Substitutions in a minibinder against a Flavobacteriaceae inclusion body protein

The target is an inclusion body protein from Flavobacteriaceae, or possibly one domain of it.

Target sequence: MAKTINILSVIDVETILANKIPAGTATNPTSLGSYGTSDIYVYMITSRGYIDSADKNRADSELVIDANAGDTIQWELTCPGSGLQHDAIIAGVNPGSEPNPPSISTPVPVVTYRNIYDTAGLPGYQIVKQTDYCSNVLATGTTQYSISFQIMDNLGNSLGYYFWDPFVKVMNTEDYLRERKAYLKKQEAVV

The site spans several strands and neighbouring loops, and a 65-residue minibinder faces it with its second and third helices.

Starting binder sequence: MRTLDELKAIAESGKPLSKEEYAEIMLQLQQHINNAESEEEFLETIKILKIAFRVHWEQQKALKQ

The predicted pose of the binder on its target:
């Protein structure tokens, strides 16, 4: 009935550090937009099936998705070389004040348990607990929201908190249920 | 895990929720959306979720003033 849209944000930690962007705090993270465009530092990725045709089809700091009322958006975050020299950990997702109210509910943290596989072809893995953020799609419209994260080094030290302000665009919400009904009827007819 | 009737009562009470209570209620409503067995249940759960969110949103707006 509803789908989950997983959005992976990939943080270019090396460029953030090389550009000497001042470290922020948990309650006062540093805006990446104040140091050039967030496109320099962030790639936002989801399944191509969810990407709206109006998106320029780039994995940059903006992402336009096709979603319907009741769908879940789930945000996760990582960086190249995650856990080696550095890691980036999602710290929050918050909708902005516009529109009022926004097209998505205020995001909340969700604890996930993930298999981290070590070797292809052999079933070795560890189960790792990770906090992501999720929200439900409520109505059509465009909402600006913020995503914050913490950079850690490989010694357990915080290198600061940062954020950027992407948009989510909800399209075709009122047609989704009709299309789902028609789709399910077609699947039954194929028997 | 609260039933949909319990979640409806909470949402319709209009009483403000703490950050933690809001997160809990929204995740439970999300689970009801994902596990809905009928279109009627699905739409009712979305309706309840919108009410809970609206109460929270108005609370947050008031705190900013």
């Amino acid at each position: 009935m509803a789908k989950t849209i997983n959005i992976l944000s990939v943080i270019d930690v090396e460029t953030i550090l090389a550009n000497k962007i001042p470290a922020g705090t948990a309650t006062n993270p540093t805006s990446l937009g104040s140091y050039g465009t967030s496109d320099i530092y962030v790639y936002m990725i989801t399944s191509r099936g969810y990407i709206d045709s109006a998106d320029k089809n780039r994995a940059d700091s903006e992402l336009v998705i096709d979603a319907n009322a009741g769908d879940t958006i789930q945000w996760e975050l990582t960086c190249p070389g995650s856990g080696l020299q550095h890691d980036a950990i999602i710290a929050g997702v918050n909708p902005g004040s516009e529109p009022n109210p926004p097209s998505i509910s205020t995001p909340v943290p969700v604890v996930t348990y993930r298999n981290i596989y070590d070797t292809a072809g052999l079933p070795g893995y560890q189960i790792v607990k990770q906090t992501d953020y999720c929200s439900n799609v409520l109505a059509t419209g465009t909402t600006q929201y913020s995503i914050s994260f913490q950079i850690m080094d490989n010694l357990g030290n915080s290198l600061g908190y940062y954020f950027w302000d992407p948009f989510v665009k909800v399209m075709n919400t009122e047609d989704y249920l009709r299309e789902r009904k028609a789709y399910l009827k077609k699947q039954e007819a194929v028997v | 895990m609260r039933t949909l009737d319990e979640l409806k009562a909470i949402a319709e009470s209009g009483k403000p929720l703490s950050k933690e209570e809001y997160a809990e209620i929204m995740l439970q409503l999300q689970q009801h959306i994902n596990n809905a067995e009928s279109e009627e249940e699905f739409l009712e759960t979305i309706k309840i979720l919108k009410i809970a969110f609206r109460v929270h949103w108005e609370q947050q707006k008031a705190l900013k003033q």

The target's strands contribute G70 to T72, P95, V108 to V110 and C134 to V137. Its loops add A2, A69, L138 and much of the proline-rich stretch from G96 to T106. All structures and outcomes here are computational predictions, not measurements. Each design makes one substitution in the template, the best binder up to that point.

1. I46L alters a helix 3 residue that rests against target G70. The design comes out ahead in the prediction and becomes the template. L46 touches target A69 as well as G70, while binder W57 loses contact with target S97. Leucine branches farther from the backbone than isoleucine, which may fit this edge of the site better.

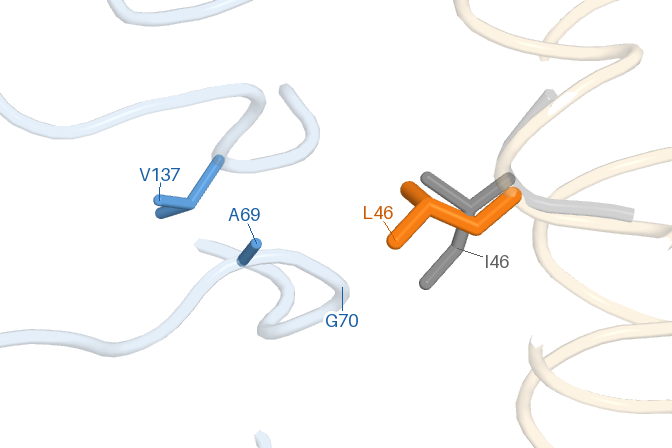
I46L beside target A69, G70 and V137, with the old side chain in gray, the new one in orange and target residues in blue. Here and below, any dashes link polar atoms that lie close in one sampled model; the text counts only contacts that most of the models share.

2. Y22R replaces a helix 2 tyrosine that lies against target T106 and V108 and hydrogen-bonds to the T106 backbone. The substitution is expected to reduce affinity greatly, and Y22 stays. The model cannot place the binder reliably, perhaps because a flexible, charged side chain covers this patch less well than a flat ring.

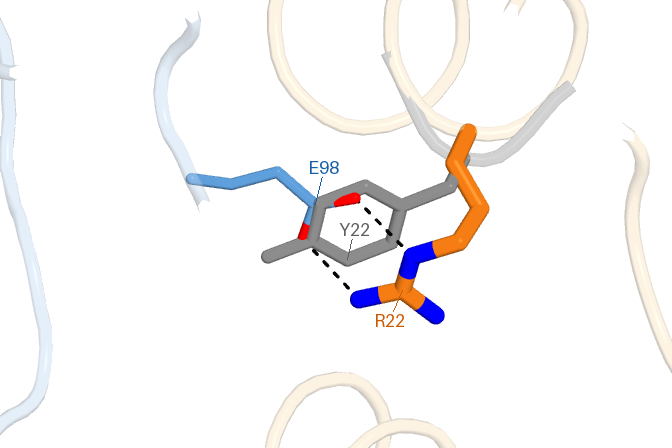
Y22R near target E98, with the template superposed on the new pose.

3. A23L enlarges a helix 2 residue whose methyl group meets target V108. By the model, this design is far less likely to bind, and it is set aside. No dependable arrangement of the complex emerges. Leucine may be too long for a spot where the helix runs close to the strand.

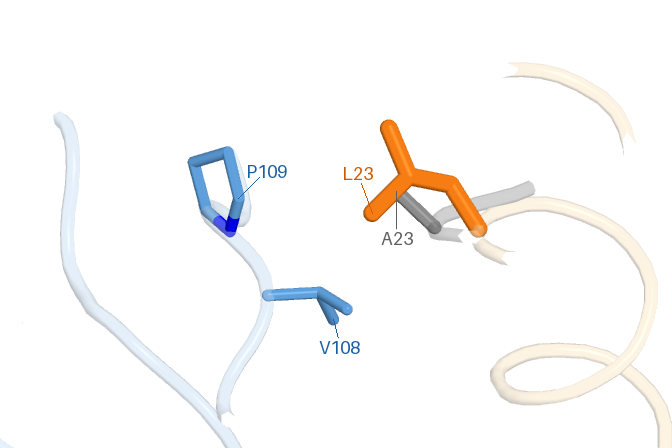
A23L with target V108 and P109.

4. R54K exchanges one basic residue for another in helix 3, where the arginine only grazes target P101. Predicted binding is about the same, so the template is unchanged. K54 makes no persistent contact with the target, suggesting that the arginine's marginal contact contributes little.

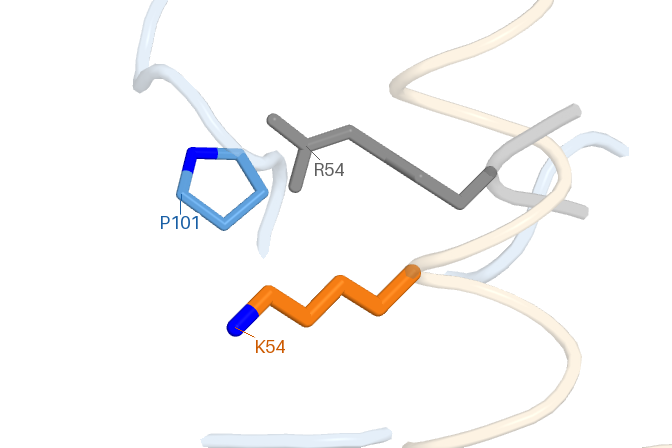
R54K with target P101.

5. E58Q removes the charge from a helix 3 residue that has no stable contact with the target. The design is level with the template by the score and is not adopted. Q58 also stays out of the interface. Binder Q30 gains a hydrogen bond to target T72, without evident benefit.

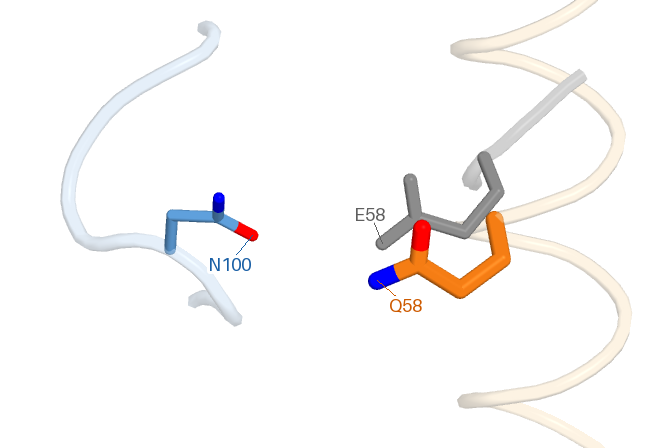
E58Q with target N100.

6. M26N puts a short amide in place of a helix 2 methionine that lightly brushes target S105. It is predicted to weaken binding sharply, and M26 is retained. The binder's placement becomes uncertain, which so slight a contact does not explain. Methionine may instead support the packing of the binder's own helices.

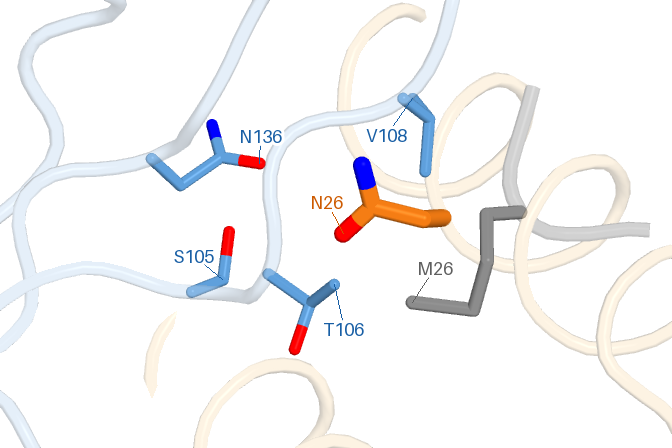
M26N with target S105, T106, V108 and N136.

7. F53Q replaces a helix 3 ring nestled among target P102, S105, T106 and L138. The design comes out far behind in the prediction and is dropped. The model finds no convincing binding mode. A plausible reason is that glutamine gives up the ring's packing without placing its amide where it can compensate.

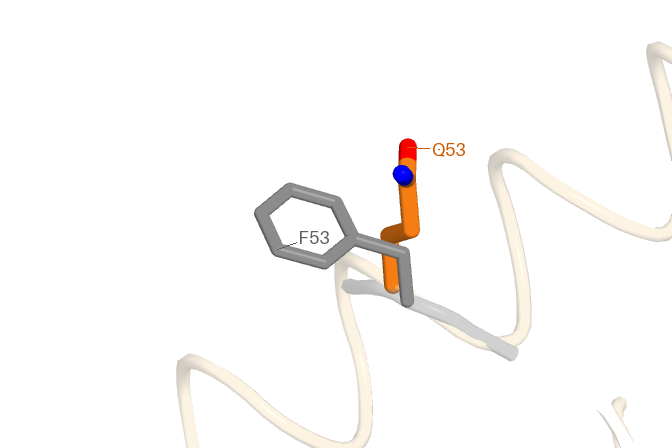
F53Q, with the template superposed on the new pose.

8. F53N substitutes a shorter amide for the same ring, which contacts target P102, S105, T106 and L138. This is expected to enhance affinity, and the template becomes I46L/F53N. N53 stays against S105 and L138 and forms a hydrogen bond to the T106 backbone. Binder W57 regains target S97, while binder K50 loses its hydrogen bond to the target L138 backbone. Given the glutamine result, geometry seems to matter more than polarity alone: with one methylene fewer, the amide may sit at a suitable distance from the loop's backbone.

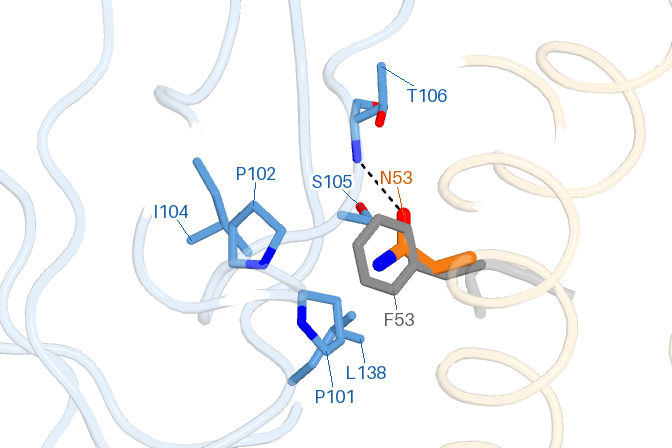
F53N with target P101, P102, I104, S105, T106 and L138.

9. L27Q introduces a polar group in helix 2, where leucine lies across target V108 and V110. The design is markedly inferior by the score, so L27 remains. No trustworthy model of the complex results. The valine side chains offer an amide no hydrogen-bonding partner, so burying it there is probably costly.

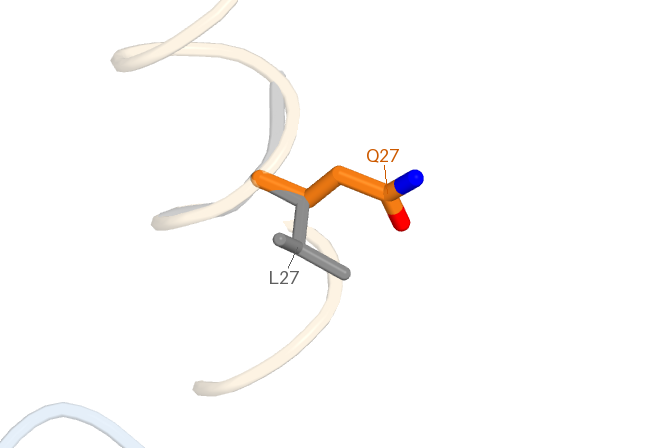
L27Q, with the template overlaid on the new pose.

10. Q30F places a ring at a helix 2 position that touches target T72 and N136. Expected affinity is essentially unchanged, and the template keeps Q30. F30 lies along target C134, S135 and N136, and binder N34 gains a hydrogen bond to target T72. The new contacts may simply be worth about as much as the old ones.

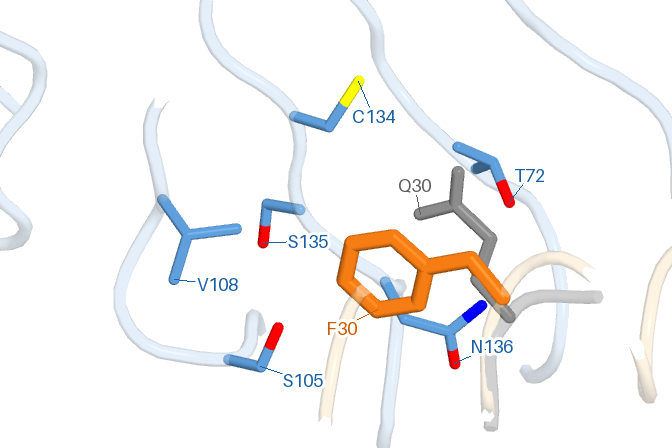
Q30F with target T72, S105, V108 and C134 to N136.

11. F42L trims a helix 3 side chain that leans on target A2 and G70. The substitution is predicted to weaken binding and is not carried forward. L42 has no lasting contact with the target. Binder I33 also loses target G70, and binder L46 shifts from target L138 to G70. Leucine is hydrophobic too, but apparently lacks the reach needed at this end of the site.

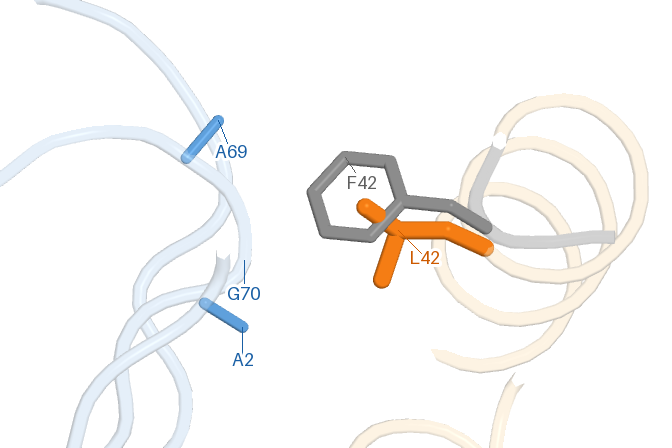
F42L with target A2, A69 and G70.

12. A23V adds a compact branch to the alanine that faces target V108. The design comes out about even in the prediction, and A23 stays. V23 touches both V108 and P109 of the target. Taken with A23L, this suggests there is room for a small increase in size, but little to gain from it.

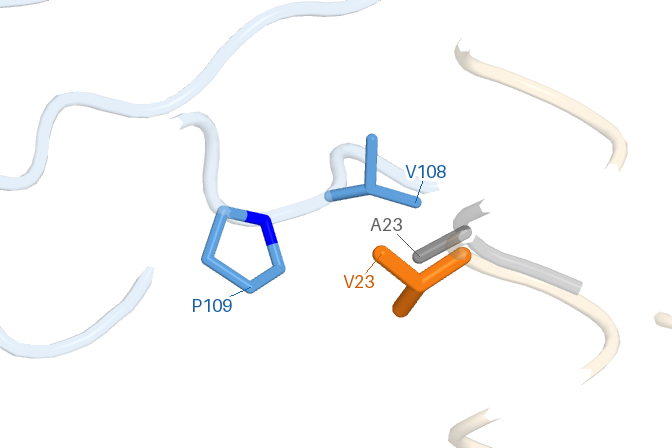
A23V with target V108 and P109.

13. Y22L puts an aliphatic side chain where tyrosine covers target T106 and V108. A large loss of affinity is predicted, and the template keeps its tyrosine. The binder has no well-defined position on the target. Since neither leucine nor arginine serves here, the position probably depends on tyrosine's ring, its hydroxyl or both.

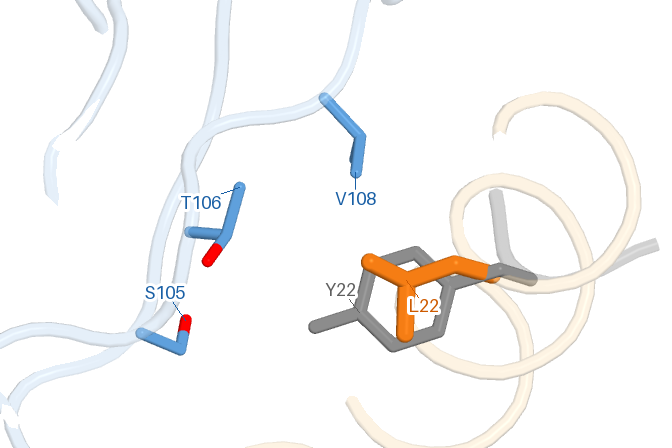
Y22L with target S105, T106 and V108.

14. W57D replaces a helix 3 tryptophan that sits against target S97, P101 and P102 and hydrogen-bonds to N100. The model rates the design much less likely to bind, and W57 is kept. The modelled complex is too uncertain to assign contacts. Aromatic rings stack well on prolines, and a small, charged aspartate is unlikely to replace the indole's broad face.

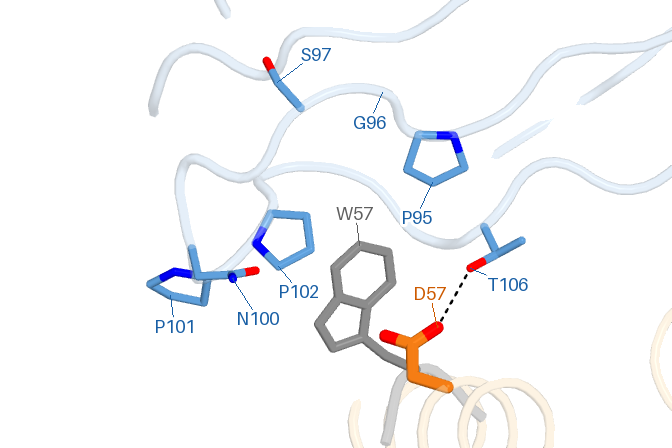
W57D with target P95 to S97, N100 to P102 and T106.

15. I33K brings a long, basic side chain to a helix 2 position that touches target G70. The design is superior by the score, and the substitution joins the template. K33 rests against target G70 and N136 and hydrogen-bonds to the G70 backbone, T72 and N136. Binder N34 gains a hydrogen bond to target T72, and binder L46 trades target L138 for G70. Lysine's methylenes probably preserve the packing while its amino group reaches oxygen atoms to which isoleucine cannot bond.

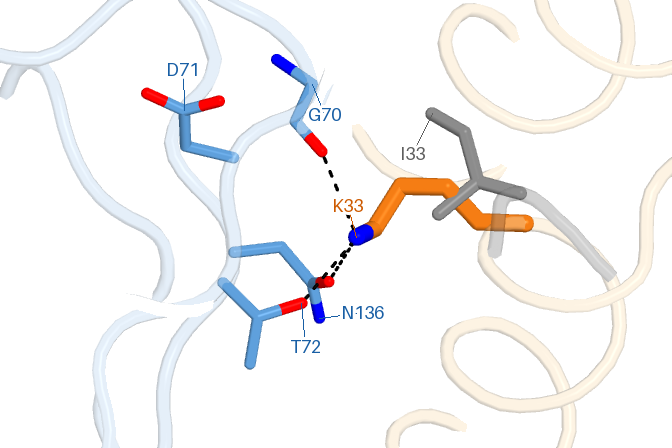
I33K with target G70, D71, T72 and N136.

The best design of the series is I33K/I46L/F53N. It comes out far ahead of the starting binder in the prediction, and its interface is modelled with confidence.

Final binder sequence: MRTLDELKAIAESGKPLSKEEYAEIMLQLQQHKNNAESEEEFLETLKILKIANRVHWEQQKALKQ

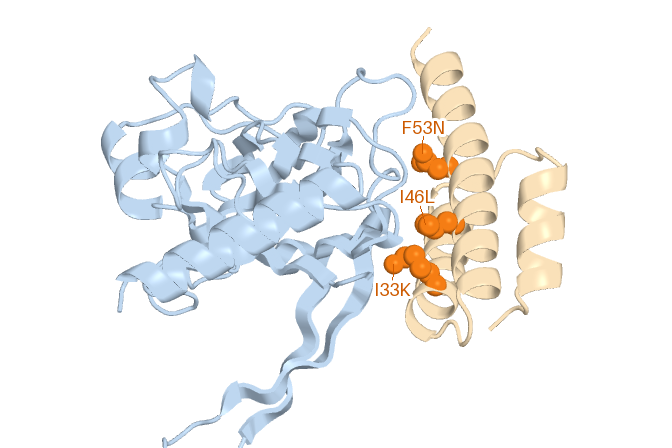
The final complex, with the target in pale blue, the binder in pale orange and the I33K/I46L/F53N side chains as orange spheres.

Against this target, the predictions favor a binder that covers the exposed valines and prolines with nonpolar surface and offers well-placed hydrogen bonds nearby. On helix 2, that means tyrosine at 22 against target T106 and V108, alanine or valine at 23, and leucine at 27 over target V108 and V110. Methionine is preferred to asparagine at 26, and lysine at 33 suits the polar cluster of target G70, T72 and N136.

On helix 3, the predictions favor phenylalanine at 42 and leucine at 46 near target G70, asparagine at 53 for the target T106 backbone, and tryptophan at 57 against target P101 and P102. Binder L49, K50, H56 and K61 also touch the target in the final model, but no substitution tests them.

Positions 30, 54 and 58 each tolerate the one alternative tried. The changes to avoid, by the model, are removing the aromatic ring at 22, 42 or 57, enlarging 23 to leucine, placing an amide at 26 or 27, and using glutamine at 53.